Shaping a minibinder for a SiaC family protein

A methionine sits among the acidic side chains of one target helix, offering a greasy foothold in charged surroundings. Our target is a SiaC family regulatory phosphoprotein domain-containing protein from Cytophagales, and our binder has 64 residues.

Target sequence: MDTLYLEATKYTPEVKLDADKGIFELMGSMYPEYCEEFLQPVLAWFGVYRNRPNRETKVSIRLEYINTDCTRTLYNLFLTLKKIPNTRVVWLYPTEGGKDMKEMGEDYAEDLDLPFEIKNVGK

Starting binder: PPRTPSGLTADQDVTLDRAYERAAIINIRRLRNGKPGSPGVPPPEMLERLERFLAEVRARLAAQ

Predicted starting complex, target first:
Amino acid sequence: MDTLYLEATKYTPEVKLDADKGIFELMGSMYPEYCEEFLQPVLAWFGVYRNRPNRETKVSIRLEYINTDCTRTLYNLFLTLKKIPNTRVVWLYPTEGGKDMKEMGEDYAEDLDLPFEIKNVGK
Amino acid sequence: PPRTPSGLTADQDVTLDRAYERAAIINIRRLRNGKPGSPGVPPPEMLERLERFLAEVRARLAAQ
């Protein structure tokens, strides 16, 4: 399966999805006016990946910011991940300035029927 | 379980509304405490819209 790489911008996260290497990462901020359009390639990628997933799938997410417009799209990503067997999320937050994102990850960990690990990554 | 007009189950709608509430609270907090134009700080003109959105979300959650 082809690798998906999206370079980070000021307003959109870096995305690295590599099934062969087992790398599934979204890192940065989600400001895009058209966040559904931005994440559509990611959702489509996982839509194909789920047909032949790895035995275990660990998706690492670190967001410095997400606006309310992107919340539905991120939630849709989680619903897609729930369809993939043996999948969990590692929600990463920094020590400095990360309290808000830690709280958001804790809400998802409690409310979703999808395994979340809430992990401090320093700084 | 039955799907709502959003295409989600009732439990999923509640979970999404809790996520909306958290996101709105964070964005309002950052707008009030952060420096305009800084990374992770919403534009100042968003404040009224965010406050209205939060009120609407809380009304839906309270009706559960």
């Amino acid at each position: 399966m082809d690798t998906l790489y999206l370079e980070a911008t000021k307003y959109t996260p870096e995305v690295k999805l590599d099934a062969d290497k087992g790398i599934f990462e979204l890192m940065g901020s989600m400001y895009p006016e058209y966040c559904e359009e931005f994440l559509q390639p990611v959702l489509a990628w996982f839509g194909v990946y789920r047909n032949r997933p790895n035995r275990e799938t660990k998706v690492s997410i670190r967001l410095e910011y997400i606006n309310t417009d992107c919340t539905r799209t991120l939630y849709n990503l989680f619903l897609t991940l729930k369809k993939i067997p043996n999948t969990r999320v590692v929600w990463l937050y920094p020590t400095e300035g990360g309290k808000d994102m830690k709280e958001m990850g804790e809400d998802y960990a409690e409310d979703l029927d999808l395994p979340f690990e809430i992990k401090n990554v320093g700084k | 379980p039955p799907r709502t007009p959003s295409g989600l189950t009732a439990d999923q709608d509640v979970t999404l509304d809790r996520a909306y509430e958290r996101a709105a609270i964070i964005n309002i907090r950052r707008l009030r405490n952060g420096k305009p134009g800084s990374p992770g700080v919403p534009p100042p003109e968003m404040l009224e819209r965010l406050e209205r959105f939060l009120a609407e979300v809380r009304a839906r959650l309270a009706a559960q």

All structures and binding changes here are computed, and none is measured in the lab. Each trial edits the template, the best design so far. Edited residues belong to the binder, on its first helix unless stated otherwise, and the partners they touch belong to the target.

Trial 1. Suppose Ala19Phe + Arg22Tyr were present. Ala19 rests against Tyr108, while Arg22 lies on Met104 and forms salt bridges with Glu103 and Asp107. Would predicted binding be poorer? Result: Yes, far poorer, with no reliable placement on the target. Crowding at position 19 or the lost positive charge could be responsible.

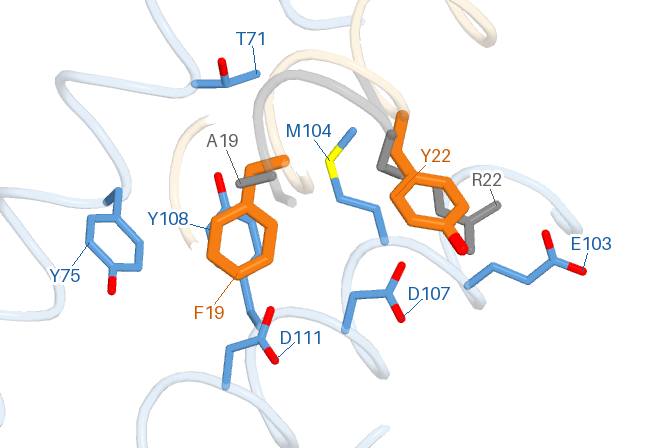
Ala19Phe + Arg22Tyr near Glu103, Asp107 and Tyr108, with old side chains gray, new ones orange and target residues blue. Each close-up shows one of several predicted models, with close polar atoms joined by dashes; some don't hold up in repeat predictions, and the text doesn't count them.

Trial 2. Asn27 leans on Tyr65 and hydrogen-bonds to it and to the Ile66 backbone. Does Asn27Glu improve predicted binding, or is it a liability? Result: It improves binding and joins the template. Glu27 lies against Asn67 and hydrogen-bonds to Thr68, backbone included, while the binder's Ile26 gains Tyr65. A carboxylate probably suits this spot because the start of a target helix offers unpaired backbone NH groups.

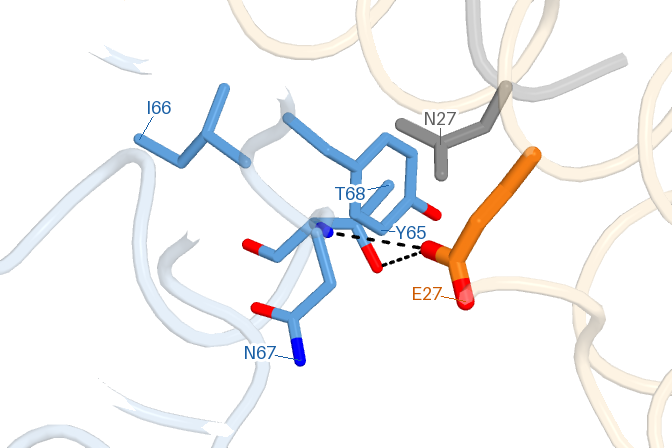
Asn27Glu beside target residues Tyr65 to Thr68.

Trial 3. Tyr20 covers Thr71 and Arg72. True or false: with Tyr20Asp, the binder is predicted to bind less well than the template. Result: True, far less well, and no dependable complex emerges. Despite the nearby positive charge, a short carboxylate probably cannot replace the ring's nonpolar surface.

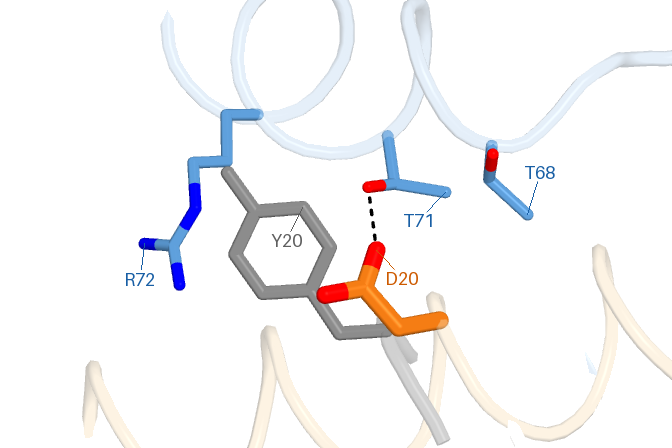
Tyr20Asp beside the target's Thr71 and Arg72.

Trial 4. Gln12 rests on Tyr75. How might Gln12Glu affect recognition of the target? Result: Predicted recognition looks essentially the same, and the template stands. Glu12 touches Leu79, and its backbone hydrogen-bonds to Tyr75. Salt bridges appear elsewhere, but the binder's Ile26 loses Tyr65, so gains and losses may cancel.

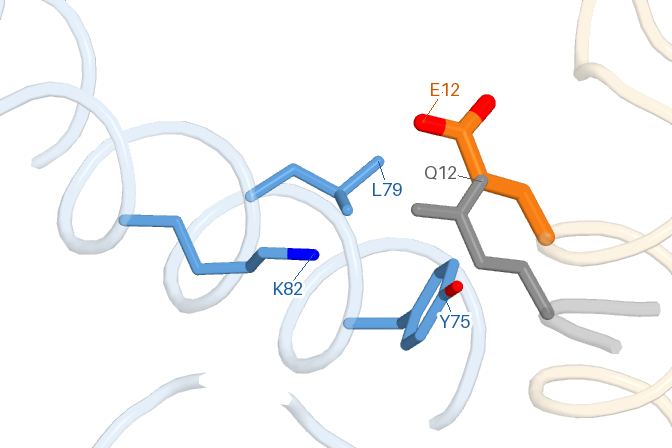
Gln12Glu near the target's Tyr75, Leu79 and Lys82.

Trial 5. Ala23 nestles against Thr68 and Met104, and Arg29 pairs with Asp100. If Ala23Arg + Arg29Leu were present, would the binder be a poorer one? Result: Yes, predicted to be much poorer, with its position uncertain. Arginine may not fit the alanine's space, and leucine cannot keep the salt bridge.

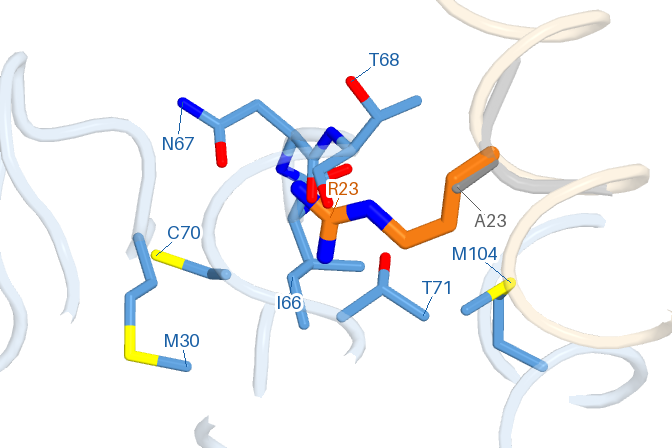
Ala23Arg, overlaid on the template's pose, near the target's Thr68, Thr71 and Met104.

Trial 6. Ala23 shares its partner Thr68 with Phe53, on the binder's second helix. Is Ala23His + Phe53Ser a help or a liability? Result: A severe liability in the prediction, which finds no convincing arrangement. Histidine may crowd the interface, while serine strips away an aromatic contact.

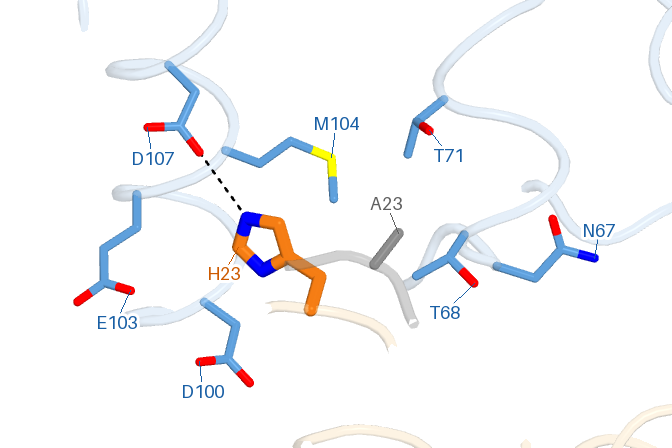
Ala23His among the target's Thr68, Thr71 and Met104.

Trial 7. Leu16 touches Thr71, Arg72 and Tyr75, while Ile26 touches Tyr65, Asp100 and Met104. True or false: Leu16Tyr + Ile26Trp weakens predicted binding. Result: True, greatly, and the binder has no trustworthy docking position. Either ring may be too bulky where an aliphatic side chain already fits.

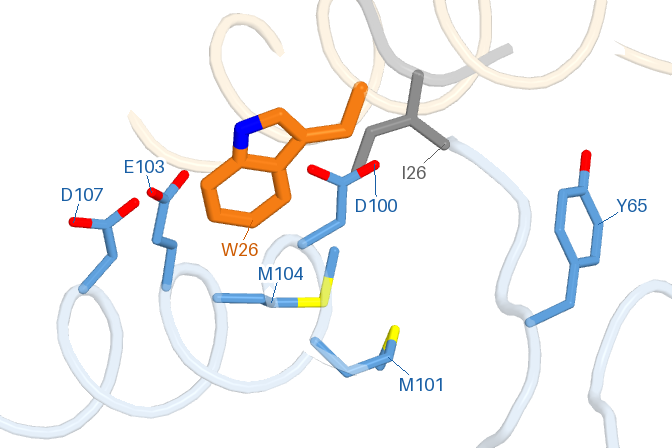
Ile26Trp near the target's Tyr65, Asp100 and Met104.

Trial 8. Arg18 only grazes Asp107, and Pro42, in a binder loop, only brushes Tyr65. What does Arg18Gly + Pro42Ala do to recognition? Result: Predicted recognition suffers badly, leaving no credible complex. Such faint contacts do not explain this, though glycine could loosen the helix and losing proline could relax the loop.

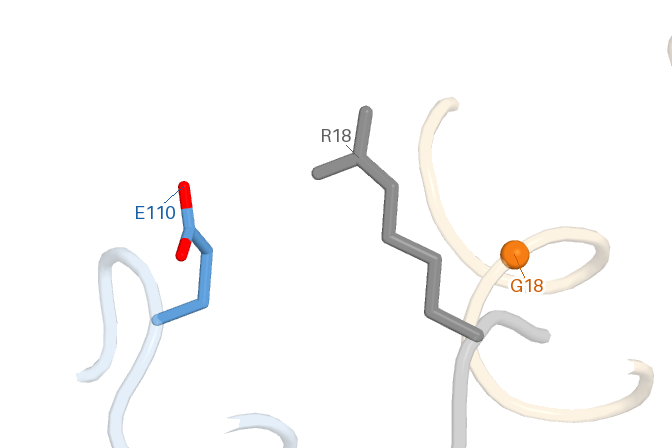
Arg18Gly, overlaid on the template's pose, with the target's Glu110.

Trial 9. Suppose Gln12Tyr + Arg22Tyr replaced the glutamine on Tyr75 and the arginine bridging Glu103 and Asp107. Would predicted binding be poorer? Result: Yes, far poorer, with no settled placement. Both trials containing Arg22Tyr fare badly, which suggests the salt bridges matter, although neither isolates that edit.

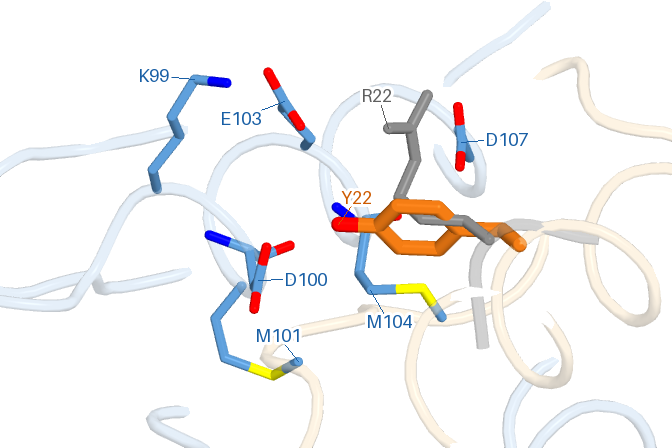
Arg22Tyr, overlaid on the template's pose, near the target's Glu103, Met104 and Asp107.

Trial 10. Ala23 sits against Thr68 and Met104, whereas Ala24 hardly reaches Thr68. Does Ala23Tyr + Ala24Leu improve binding or hinder it? Result: It hinders predicted binding greatly, and no reliable fit is found. Every larger residue at position 23 has fared badly, suggesting tight space, though always alongside a second edit.

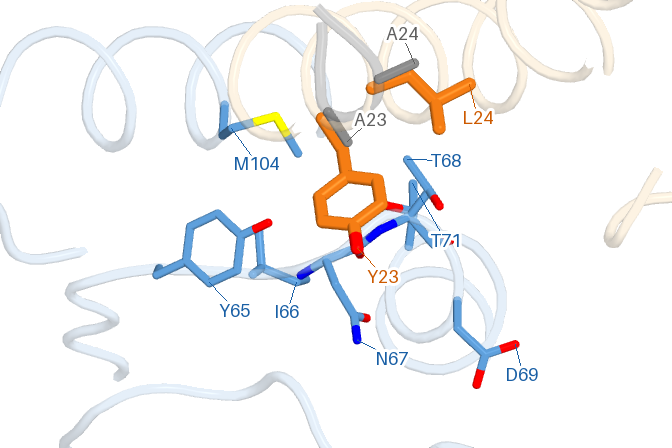
Ala23Tyr + Ala24Leu, overlaid on the template's pose, near the target's Thr68 and Met104.

Trial 11. Tyr20 lies over Thr71 and Arg72, and Arg22 spans Glu103, Met104 and Asp107. True or false: Tyr20Arg + Arg22Val lowers predicted binding. Result: True, sharply, and the complex becomes uncertain. The new arginine may repel the target's Arg72, while valine offers the acids no charge.

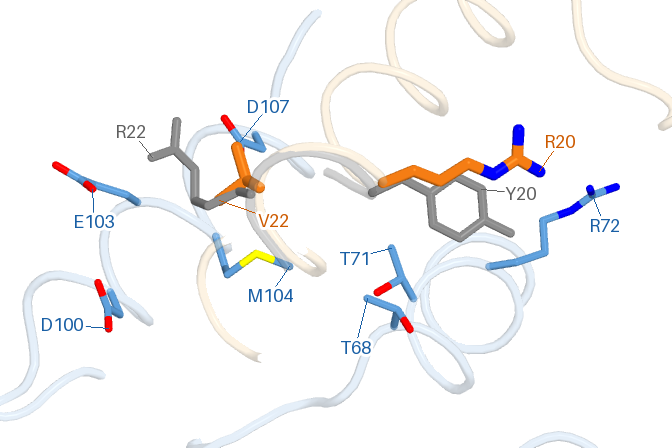
Tyr20Arg + Arg22Val, overlaid on the template's pose, near the target's Arg72, Glu103 and Asp107.

Trial 12. Arg18 makes only glancing contact with Asp107. How would Arg18Asn affect recognition? Result: Predicted recognition suffers heavily, with no clear binding position. Direct contacts cannot account for it. Like glycine, asparagine is uncharged and a poorer helix former, so helix stability or longer-range attraction to the target's acids may matter.

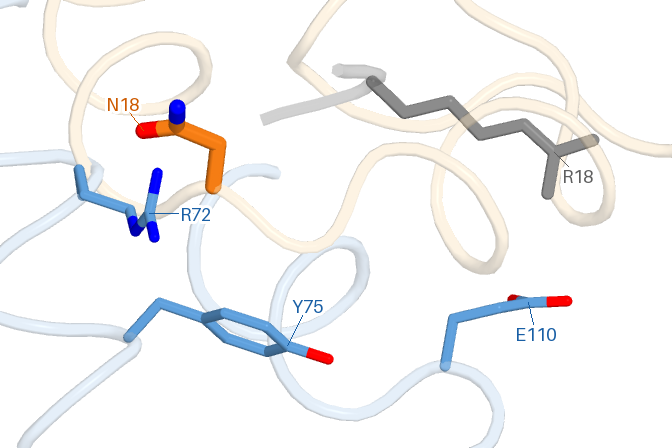
Arg18Asn, overlaid on the template's pose, with the target's Arg72, Tyr75 and Glu110.

Trial 13. Tyr20 touches Thr71 and Arg72, and Ile26 sits among Tyr65, Asp100 and Met104. Would Tyr20Leu + Ile26Lys make a poorer binder? Result: Yes, a far poorer one by prediction. Leu20 keeps both partners, but Lys26 trades Tyr65 and Met104 for salt bridges with Glu103 and Asp107. The binder shifts, and its Arg22 loses the bridge to Glu103. The new charge pairs may not repay the lost nonpolar packing.

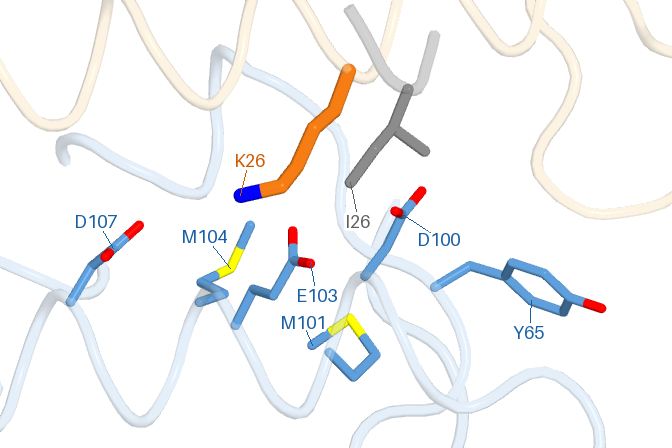
Ile26Lys near the target's Glu103, Met104 and Asp107.

Trial 14. Ser38, in a binder loop, has no lasting partner, while Tyr20 rests on Thr71 and Arg72. Is Tyr20Leu + Ser38Arg an asset or a liability? Result: Predicted binding improves, and both edits enter the template. Leu20 retains both contacts, and Arg38 lies along Glu33, hydrogen-bonding to its backbone. The binder's Pro39 gains Tyr11, and its Thr15 gains Glu110. The long arginine may anchor the loop, but neither edit is tested alone. Leucine's acceptability here points to Ile26Lys as the likelier problem in trial 13.

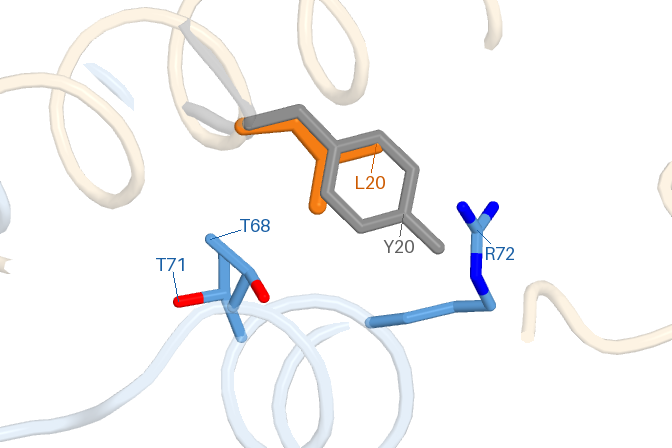
Tyr20Leu beside the target's Thr68, Thr71 and Arg72.

Trial 15. Glu27 touches Tyr65 and Asn67 and hydrogen-bonds to the Thr68 backbone. True or false: with Glu27Asn, predicted binding falls below the template's. Result: True, far below. Asn27 returns to Tyr65 and the Ile66 backbone, giving up Thr68, and the binder's Ile26 loses Tyr65. This supports the idea that glutamate's reach and charge suit the start of that target helix.

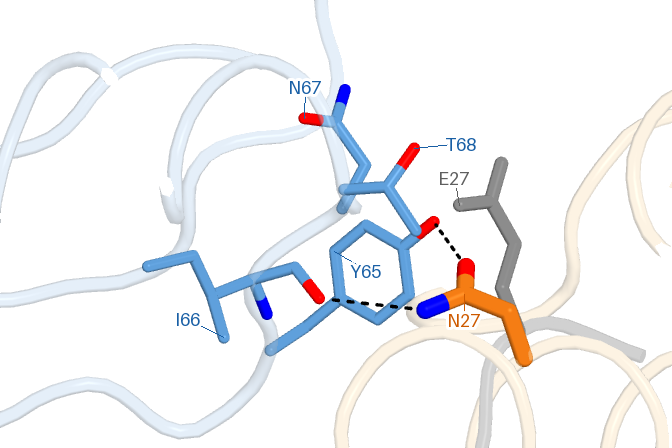
Glu27Asn beside target residues Tyr65 to Thr68.

Trial 16. Thr15 touches Tyr75, Tyr108 and Glu110, hydrogen-bonding to the Glu110 backbone, and Leu20 covers Thr71 and Arg72. What happens to recognition with Thr15Ser + Leu20Met? Result: Predicted recognition suffers greatly. Ser15 holds Glu110 and adds a hydrogen bond to Asp111 but loses both tyrosines, while Met20 loses Thr71. Branched side chains may fill these spaces better, though the two effects cannot be separated.

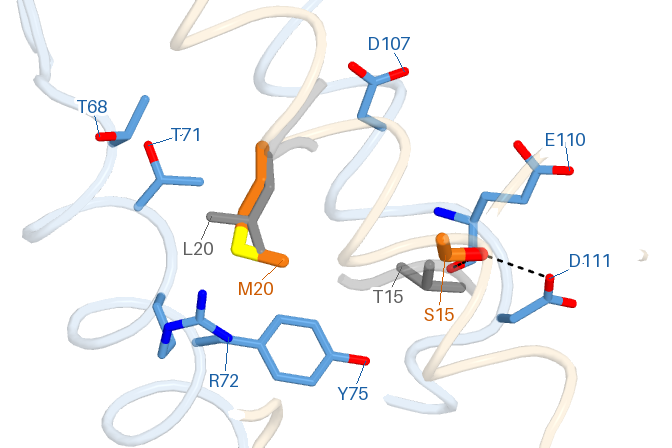
Thr15Ser + Leu20Met near the target's Thr71, Tyr75 and Glu110.

The best design comes from trial 14 and carries Tyr20Leu + Asn27Glu + Ser38Arg. It is predicted to bind far better than the starting binder, with a confidently modelled interface.

Final binder: PPRTPSGLTADQDVTLDRALERAAIIEIRRLRNGKPGRPGVPPPEMLERLERFLAEVRARLAAQ

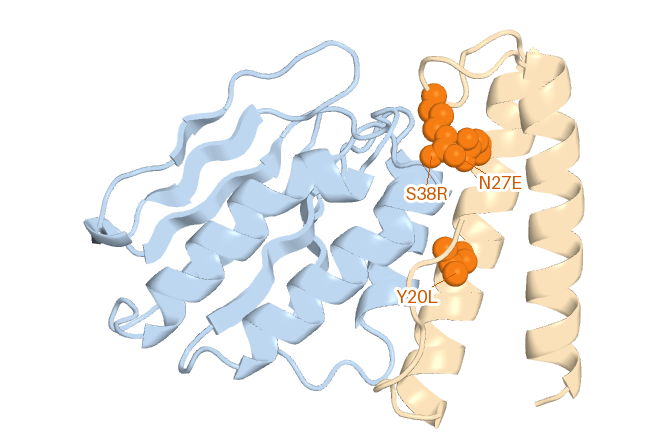
The final complex, with the target pale blue, the binder pale orange and side chains that differ from the start as orange spheres.

What does this target want? The predictions favor a binder helix with compact nonpolar packing: Thr15 and Leu16 against the target's Tyr75, Leu20 over its Thr71 and Arg72, and a small Ala23 and aliphatic Ile26 against its Met104. The binder's Phe53 adds a ring against the target's Thr68.

Around that core, they favor glutamate at binder position 27, the best-supported gain, to meet the target's Thr68 backbone. Binder arginines at 22 and 29 face the target's Glu103, Asp107 and Asp100, and the loop's Arg38 and Pro39 lie against its Glu33. The binder's Arg18 is worth keeping despite its faint contact, while position 12 accepts glutamine or glutamate.

The predictions disfavor aspartate at binder position 20 and asparagine at 18 or 27. Less certainly, because the edits come in pairs, they warn against bulk at 16, 19, 23 or 26, lysine at 26, and losing the positive charge at 22.